Mutating a minibinder against a SAV_6107 family HEPN domain protein

The starting design was a 92-residue minibinder that laid one of its strands alongside an exposed strand of the target, a SAV_6107 family HEPN domain-containing protein from Pseudonocardiaceae. All structures and binding effects here were computed, and nothing was measured.

Target sequence: MTSNVFIPGPRRESEVPRGHGRVPAEPPSPPAGAFSLLLQARKVLARAELGETTHDRYATGYLAAVRAAHAVVVLREPDQPRSRPISVWALLGGAAPELGDWALLFDACSERRAAAEAGVVQVTRHESDLMMTRAREFVGLVGRSLTVVR

Starting binder: GGVYRFPLSDDFLFVAPLSGDPEEDFRRFERLLRKAVALLERLDPRAMSDEEIRAYLREELPEEFRVVERYDEDDFRLLARFLRSLVAEARR

In silico complex, binder last:
């Protein structure tokens, strides 16, 4: 039943941290949602590595990068001034300006992927290999960034 | 404070500040989307500029367009891109 276009009323209950009743430690932990999204990104990336077609590798590699970007957005939770649709890449560029070049790179791939799904273009093997290289690098970069923030 | 995030697709979200009424904001936005796609399916929105799509929706859906009437150029560009993708998906 789940559709990527419209997901019925998602309810995300925040995890309640369970303290040990001792003097609080100073360093905060990142929200559980960010690490869950990072784990999803790694699983999607592993699936992309096993993709049987050029298109599947390209699309699945792109999705892994999206999940990693979403983890950063959730962790930093930038303010939004008004209700609107927005790409994960625009959110990433705002939440983490140091990742802006990555956001621009993957945002450009969004239109290419959509055109390929519509049958207007064919993704080449070179494009698929390049996507996988970039997705591995980006997911790794995000993973290191999230584990250091503790 | 805070922000409410509704997934619209793999790489698009509807965001809304929690200080407002995010569910009502989303319902109004979803109504605009549905009507806009129905209109744009009869056209070629990939051949239309962002400004042409904006002017068309303002004229044809004046009530629903209020939801997006204060969008700046960058926000509307993202909406137009999303609308083009929805129309392409609907034509399948």
């Amino acid at each position: 039943m789940t559709s990527n276009v419209f997901i019925p009323g998602p309810r995300r209950e925040s995890e309640v941290p369970r303290g040990h009743g001792r003097v609080p430690a100073e360093p905060p932990s990142p929200p559980a949602g960010a690490f869950s999204l990072l784990l999803q990104a790694r699983k999607v990336l592993a699936r992309a590595e096993l993709g049987e077609t050029t298109h599947d590798r390209y699309a699945t590699g792109y999705l892994a990068a999206v999940r990693a970007a979403h983890a950063v957005v959730v962790l930093r939770e930038p303010d939004q001034p008004r209700s609107r649709p927005i790409s994960v890449w625009a959110l990433l560029g705002g939440a983490a300006p140091e990742l802006g070049d990555w956001a621009l790179l993957f945002d450009a791939c969004s239109e290419r992927r959509a055109a390929a799904e519509a049958g207007v273009v064919q993704v080449t093997r070179h494009e698929s290999d390049l996507m996988m290289t970039r997705a591995r690098e980006f997911v790794g970069l995000v993973g290191r960034s999230l584990t250091v923030v503790r | 404070g805070g922000v409410y995030r509704f997934p619209l697709s793999d790489d698009f979200l509807f965001v809304a500040p929690l200080s407002g009424d995010p569910e009502e904001d989303f319902r109004r936005f979803e109504r605009l989307l549905r009507k806009a796609v129905a209109l744009l399916e009869r056209l070629d929105p990939r051949a239309m500029s962002d400004e042409e799509i904006r002017a068309y929706l303002r004229e044809e859906l004046p009530e629903e367009f209020r939801v997006v009437e204060r969008y700046d150029e960058d926000d509307f560009r993202l909406l137009a891109r999303f609308l083009r993708s929805l129309v392409a998906e609907a034509r399948r």

Binder Asp11, Leu13 and Val15 made backbone hydrogen bonds to target Val88, Ile86 and Arg84, respectively. Binder Leu8, Phe14, Phe29, Tyr71 and Leu79 gathered around target Pro85, with salt bridges on either side. Every mutation below was in the binder, and each mutant was compared with the incumbent, the best design up to that point.

Asp25Ser + Phe29Trp decreased predicted affinity. Binder Asp25 had hydrogen-bonded to target Ser83, which the shorter serine only grazed. The tryptophan still lay against target Pro85, but binder Phe14 lost its contact there, perhaps crowded by the larger ring. Either mutation could have been responsible.

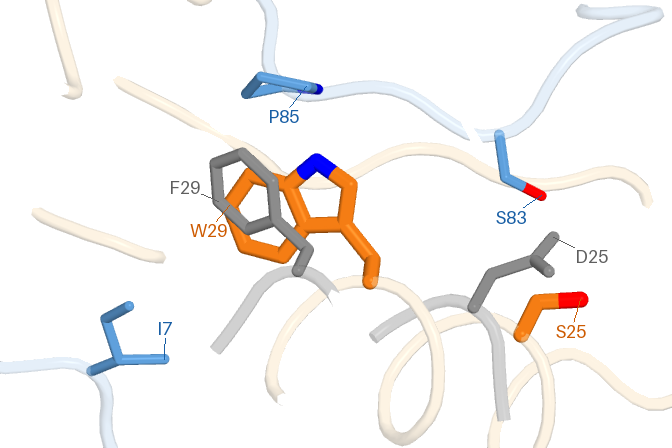
Asp25Ser + Phe29Trp near target Ser83 and Pro85, with old side chains in gray, new ones in orange and target residues in blue. Only one of the repeated predictions is pictured each time, with dashes for its possible hydrogen bonds; the text counts only contacts that most of the models share.

Phe29Lys scored far below the incumbent, and no reliable complex was predicted. The phenylalanine had rested on target Pro85. A proline ring offers a nonpolar surface and nothing to pair with a charge, so lysine was probably a poor cover for it.

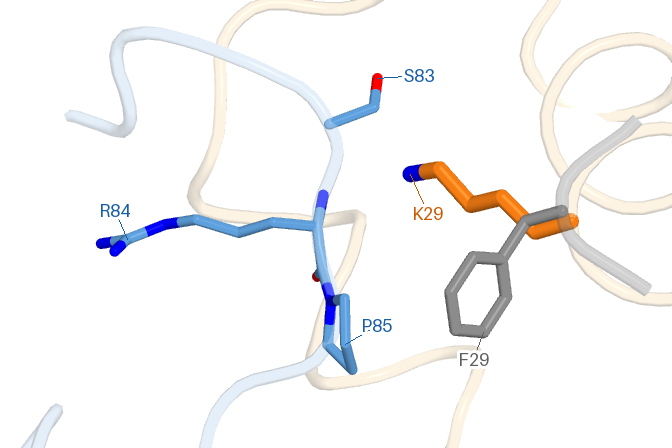
Phe29Lys, overlaid on the earlier pose, with target Ser83, Arg84 and Pro85.

Leu78Tyr was computed to be strongly unfavorable. The leucine had touched target Ile86, and the long, rigid tyrosine may not have fitted beside the paired strands. The mutant's placement was too uncertain to confirm that.

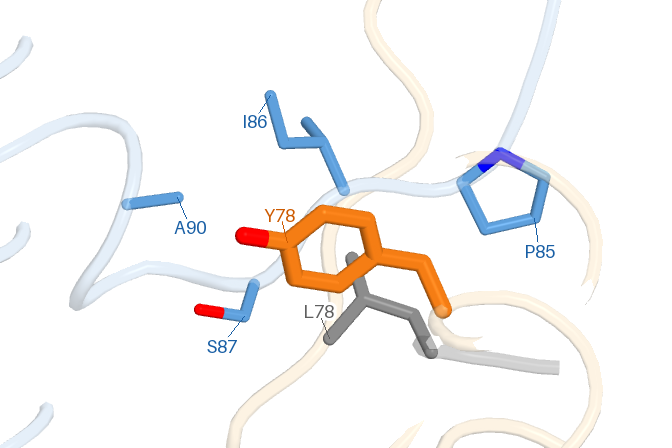
Leu78Tyr with target Pro85, Ile86, Ser87 and Ala90.

With Leu8Ile + Val15Lys + Phe26His, predicted affinity fell sharply and the binding mode became uncertain. Binder Val15 had nestled among target Gln80, Arg84, Ile86 and Leu91, an awkward spot for a positive charge. However, binder Leu8 had touched target Pro85, and Phe26 had supported the binder's own Phe6, so a disturbed fold was also plausible.

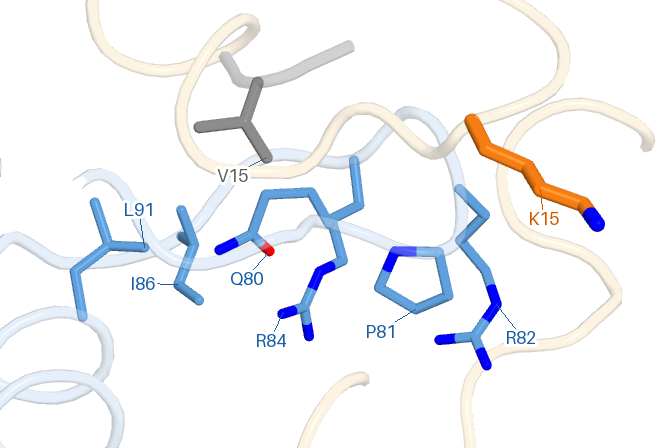
Val15Lys, overlaid on the earlier pose, with target Gln80, Arg84, Ile86 and Leu91.

Arg81Met scored below the incumbent. The arginine had formed salt bridges with target Asp107 and Glu111, whereas methionine found no lasting contact. Giving up those charge pairs with nothing in return was the likely cost.

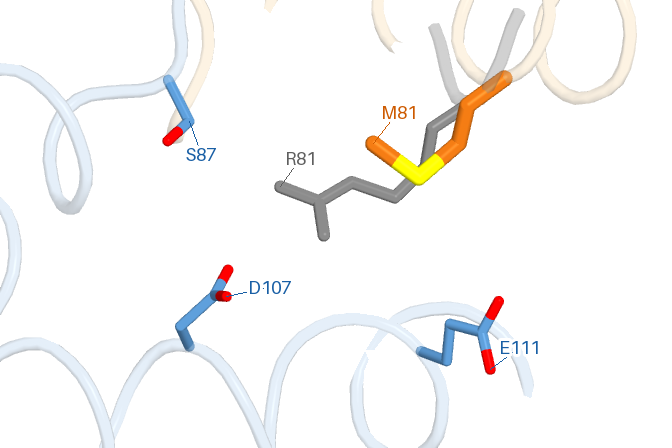
Arg81Met with target Ser87, Asp107 and Glu111.

Leu18Ala increased predicted affinity and became the incumbent. Neither side chain held a steady contact with the target. The binder shifted its position, but the contacts did not explain the gain.

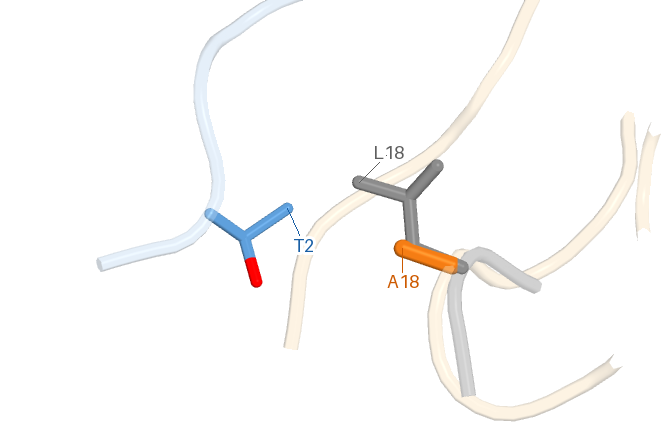
Leu18Ala with target Thr2, the old binder overlaid on the new pose.

Leu13Tyr + Ala18Phe + Asp21Gly was computed to be unfavorable. The tyrosine kept the backbone bond to target Ile86 and the contact with Val88, adding a hydrogen bond to His70 and packing against Leu91. Binder positions 18 and 21 stayed clear of the target, while binder Leu8 and Ala16 lost hold of target Pro85 and Ser83. Richer contacts at one position did not make a better design overall.

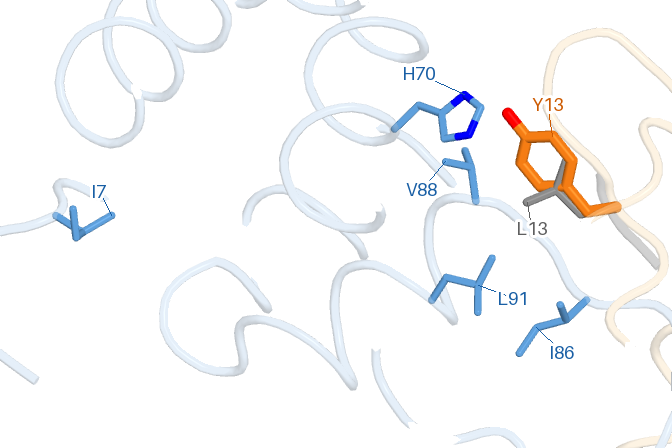
Leu13Tyr with target His70, Ile86, Val88 and Leu91.

Predicted affinity dropped steeply with Phe14Leu. The aromatic ring had spanned target Ser83, Arg84 and Pro85, and leucine only brushed the latter two. The binder shifted, and its Leu13 and Val15 lost contacts with target Val88 and Gln80. This single mutation suggested that the site needed a broad, flat side chain as well as a hydrophobic one.

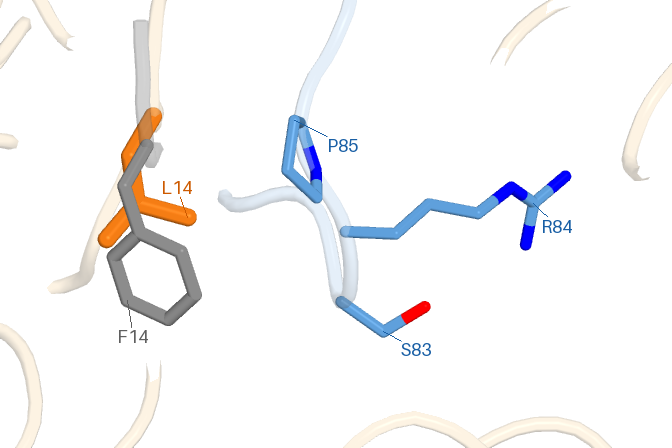
Phe14Leu with target Ser83, Arg84 and Pro85.

Val3Thr + Arg46Phe + Leu78His scored above the incumbent, and all three were carried forward. Threonine, similar in shape to valine but bearing a hydroxyl, added a hydrogen bond to the backbone of target Gln80. Histidine kept the contact with target Ile86 and reached Ser87, perhaps fitting where the larger tyrosine had not. Binder Phe46 had no steady partner in this model. As the pose shifted, binder Asp10 gained a salt bridge to target Arg67 and a backbone hydrogen bond to His70. The credit could not be divided among the three.

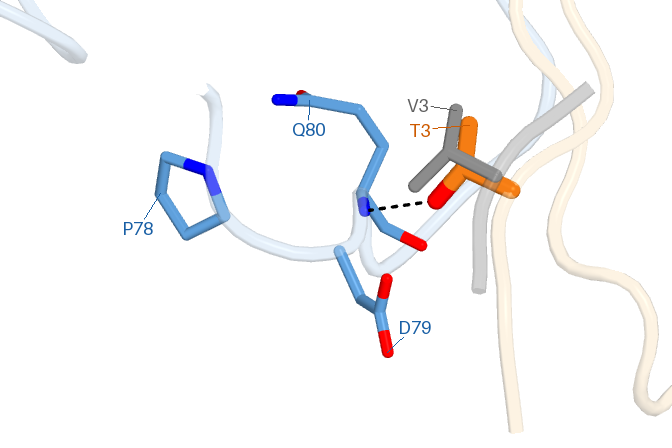
Val3Thr with target Pro78, Asp79 and Gln80.

Leu13Val + Leu43Gln left predicted affinity about the same, so the incumbent stayed. Valine preserved the backbone bond to target Ile86 and traded contacts with His70 and Val88 for one with Leu91. Binder position 43 had no regular target contact in either form.

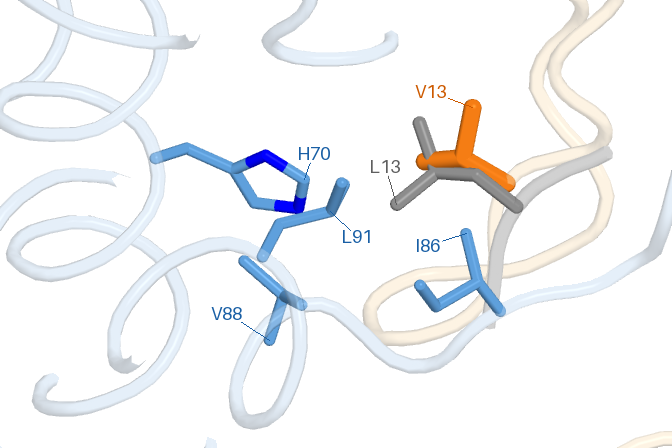
Leu13Val with target His70, Ile86, Val88 and Leu91.

Phe14Gln + Tyr71Val + Ser85Met was computed to be highly unfavorable, yielding no dependable pose. It removed two aromatic rings that had covered target Arg84 and Pro85, whereas binder Ser85 had only skimmed target Ala114. Losing the rings was the likelier cause, in line with Phe14Leu.

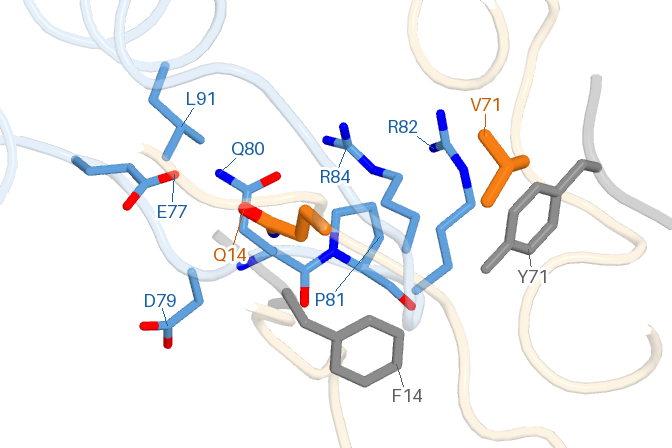
Phe14Gln + Tyr71Val, overlaid on the earlier pose, with target Gln80, Pro81, Arg82 and Arg84.

Ala16Val + Tyr71Arg + Asp75Lys scored well below the incumbent and docked differently. Binder Asp75 had paired with target Arg82 and Arg84, and Tyr71 had lain against Arg84 and Pro85. Both new positive side chains ended up at target Asp107, plausibly repelled by the arginines. Binder Val16 kept only a faint contact with target Ser83.

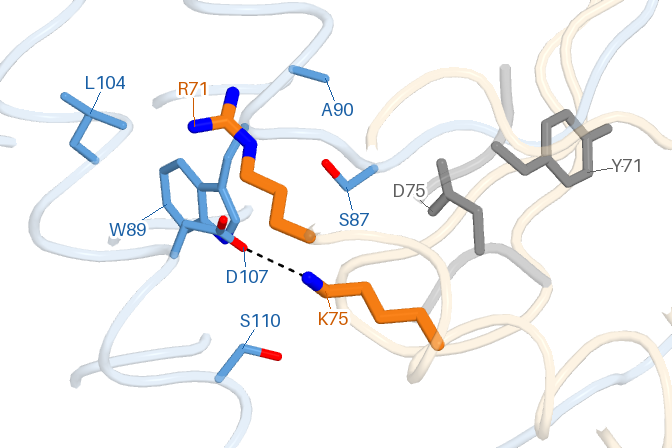
Tyr71Arg + Asp75Lys with target Ser87, Asp107 and Ser110, the old binder overlaid on the new pose.

For Arg5Phe + Tyr71His, predicted affinity decreased greatly. The phenylalanine settled against target Val73, Glu77, Pro78 and Leu91, a patch the arginine had hardly engaged. Histidine, though, kept none of the tyrosine's contacts with target Arg84 and Pro85. The binder moved, its Thr3 left target Gln80, and its Asp10 lost the bridge to Arg67. These losses apparently outweighed the new packing.

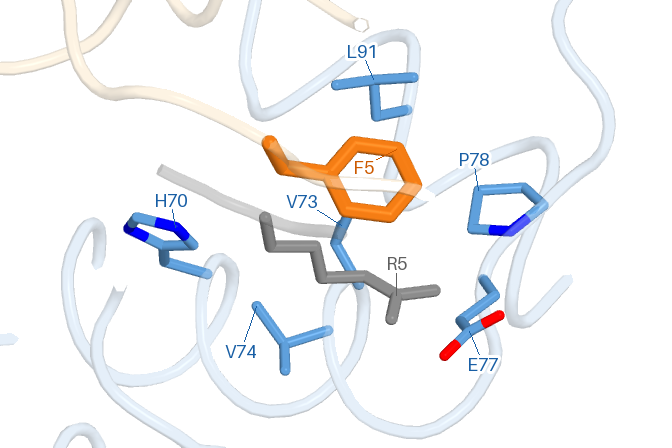
Arg5Phe with target His70, Val73, Glu77, Pro78 and Leu91, the old binder overlaid on the new pose.

Gly1Lys + Asp75Leu + Arg81Phe scored level with the incumbent and was not kept. Salt bridges to target Arg82, Arg84 and Asp107 disappeared, while the leucine met target Pro85 and the phenylalanine met Glu111 and Ala114. Binder Lys1 found no partner. Nonpolar packing may have compensated for the charge pairs, something Arg81Met had not supplied.

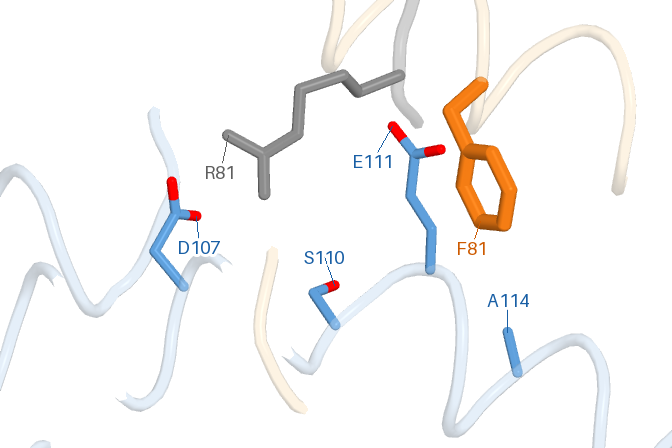
Arg81Phe with target Asp107, Ser110, Glu111 and Ala114.

Leu13Val alone was computed to be very unfavorable, with no trustworthy pose. It removed the leucine that had touched target His70 and Val88, yet the same mutation had been tolerated alongside Leu43Gln. The contacts did not explain that difference, so valine here looked risky, without leucine being shown to be essential.

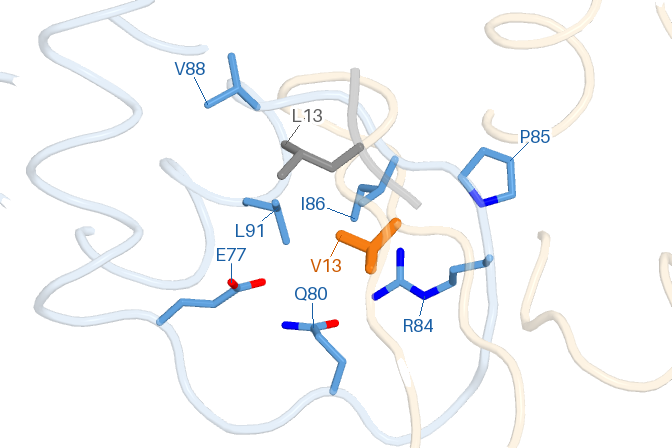
Leu13Val, overlaid on the earlier pose, with target Ile86, Val88 and Leu91.

Predicted affinity rose with Glu59Arg + Phe82Leu, which became the incumbent. Binder position 59 remained out of contact, and Leu82 came just within reach of target Pro85. Binder Val15 picked up target Leu91, while Ala16 let go of Ser83. These small differences gave no clear explanation, though repacking inside the binder was possible.

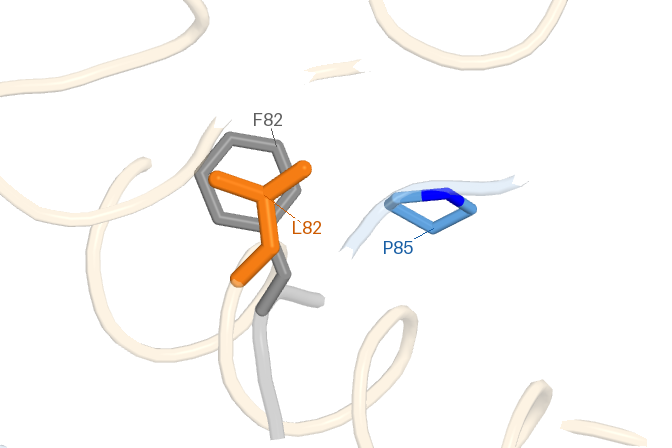
Phe82Leu with target Pro85.

Arg5Val + Leu8Val + Phe46Val scored below the incumbent. By then, binder Arg5 was touching target Glu77 and hydrogen-bonding to the Pro78 backbone, Leu8 lay on Pro85, and Phe46 covered Ala114, Ala115, Ala118 and Val120. The valines lost all of this, probably for lack of reach, leaving only a glancing contact from position 5 to target His70.

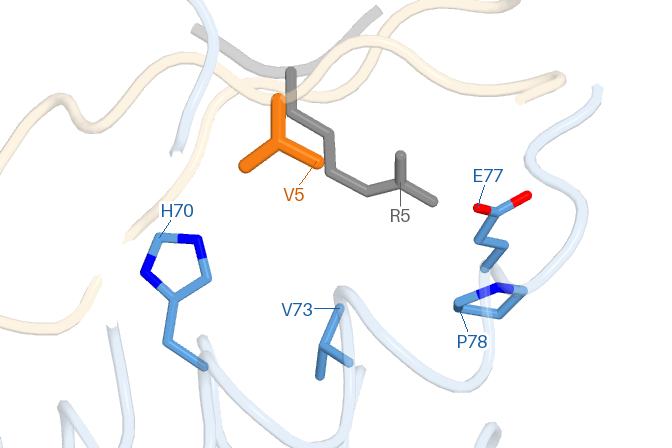
Arg5Val with target His70, Val73, Glu77 and Pro78.

The best design overall was therefore the one carrying Val3Thr + Leu18Ala + Arg46Phe + Glu59Arg + Leu78His + Phe82Leu. It scored far above the start, with a confidently predicted interface.

Final binder: GGTYRFPLSDDFLFVAPASGDPEEDFRRFERLLRKAVALLERLDPFAMSDEEIRAYLRRELPEEFRVVERYDEDDFRHLARLLRSLVAEARR

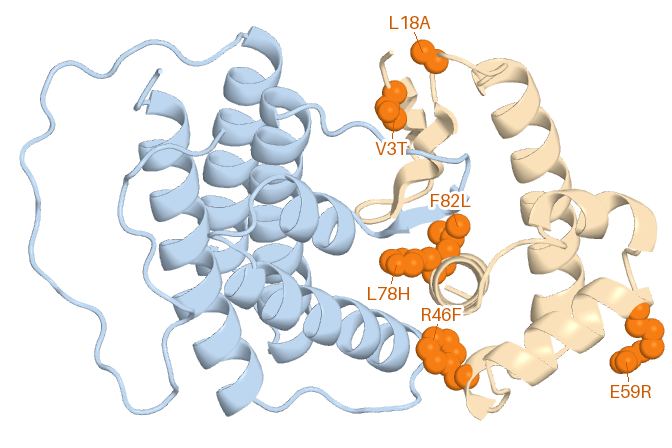
The final complex, with the target in pale blue, the binder in pale orange and side chains that differ from the start as orange spheres.

Taken together, the predictions favored a binder strand paired with target Arg84 through Val88, with a nonpolar cover over target Pro85. The clearest preference was for phenylalanine at binder position 14. Aromatic residues at 29 and 71 also appeared to suit this patch, although Tyr71 was only changed alongside other mutations. Along the strand, the best design kept Leu13 and Val15 against target His70, Ile86 and Leu91, and the untested Asp11 hydrogen-bonded to target Tyr62 and Ser110.

Around that center, the favored arrangement placed binder Asp75 against target Arg82 and Arg84, and binder Arg81 against target Asp107 and Glu111, though nonpolar replacements that made their own contacts broke even. Binder Thr3 and His78 offered hydrogen bonds to the target backbone, and Phe46 covered the small nonpolar residues near target Ala114, but their benefits were seen only as a group. The predictions argued against shrinking the rings around target Pro85, putting positive charge on that patch or facing the target's arginines, and placing tyrosine at binder position 78.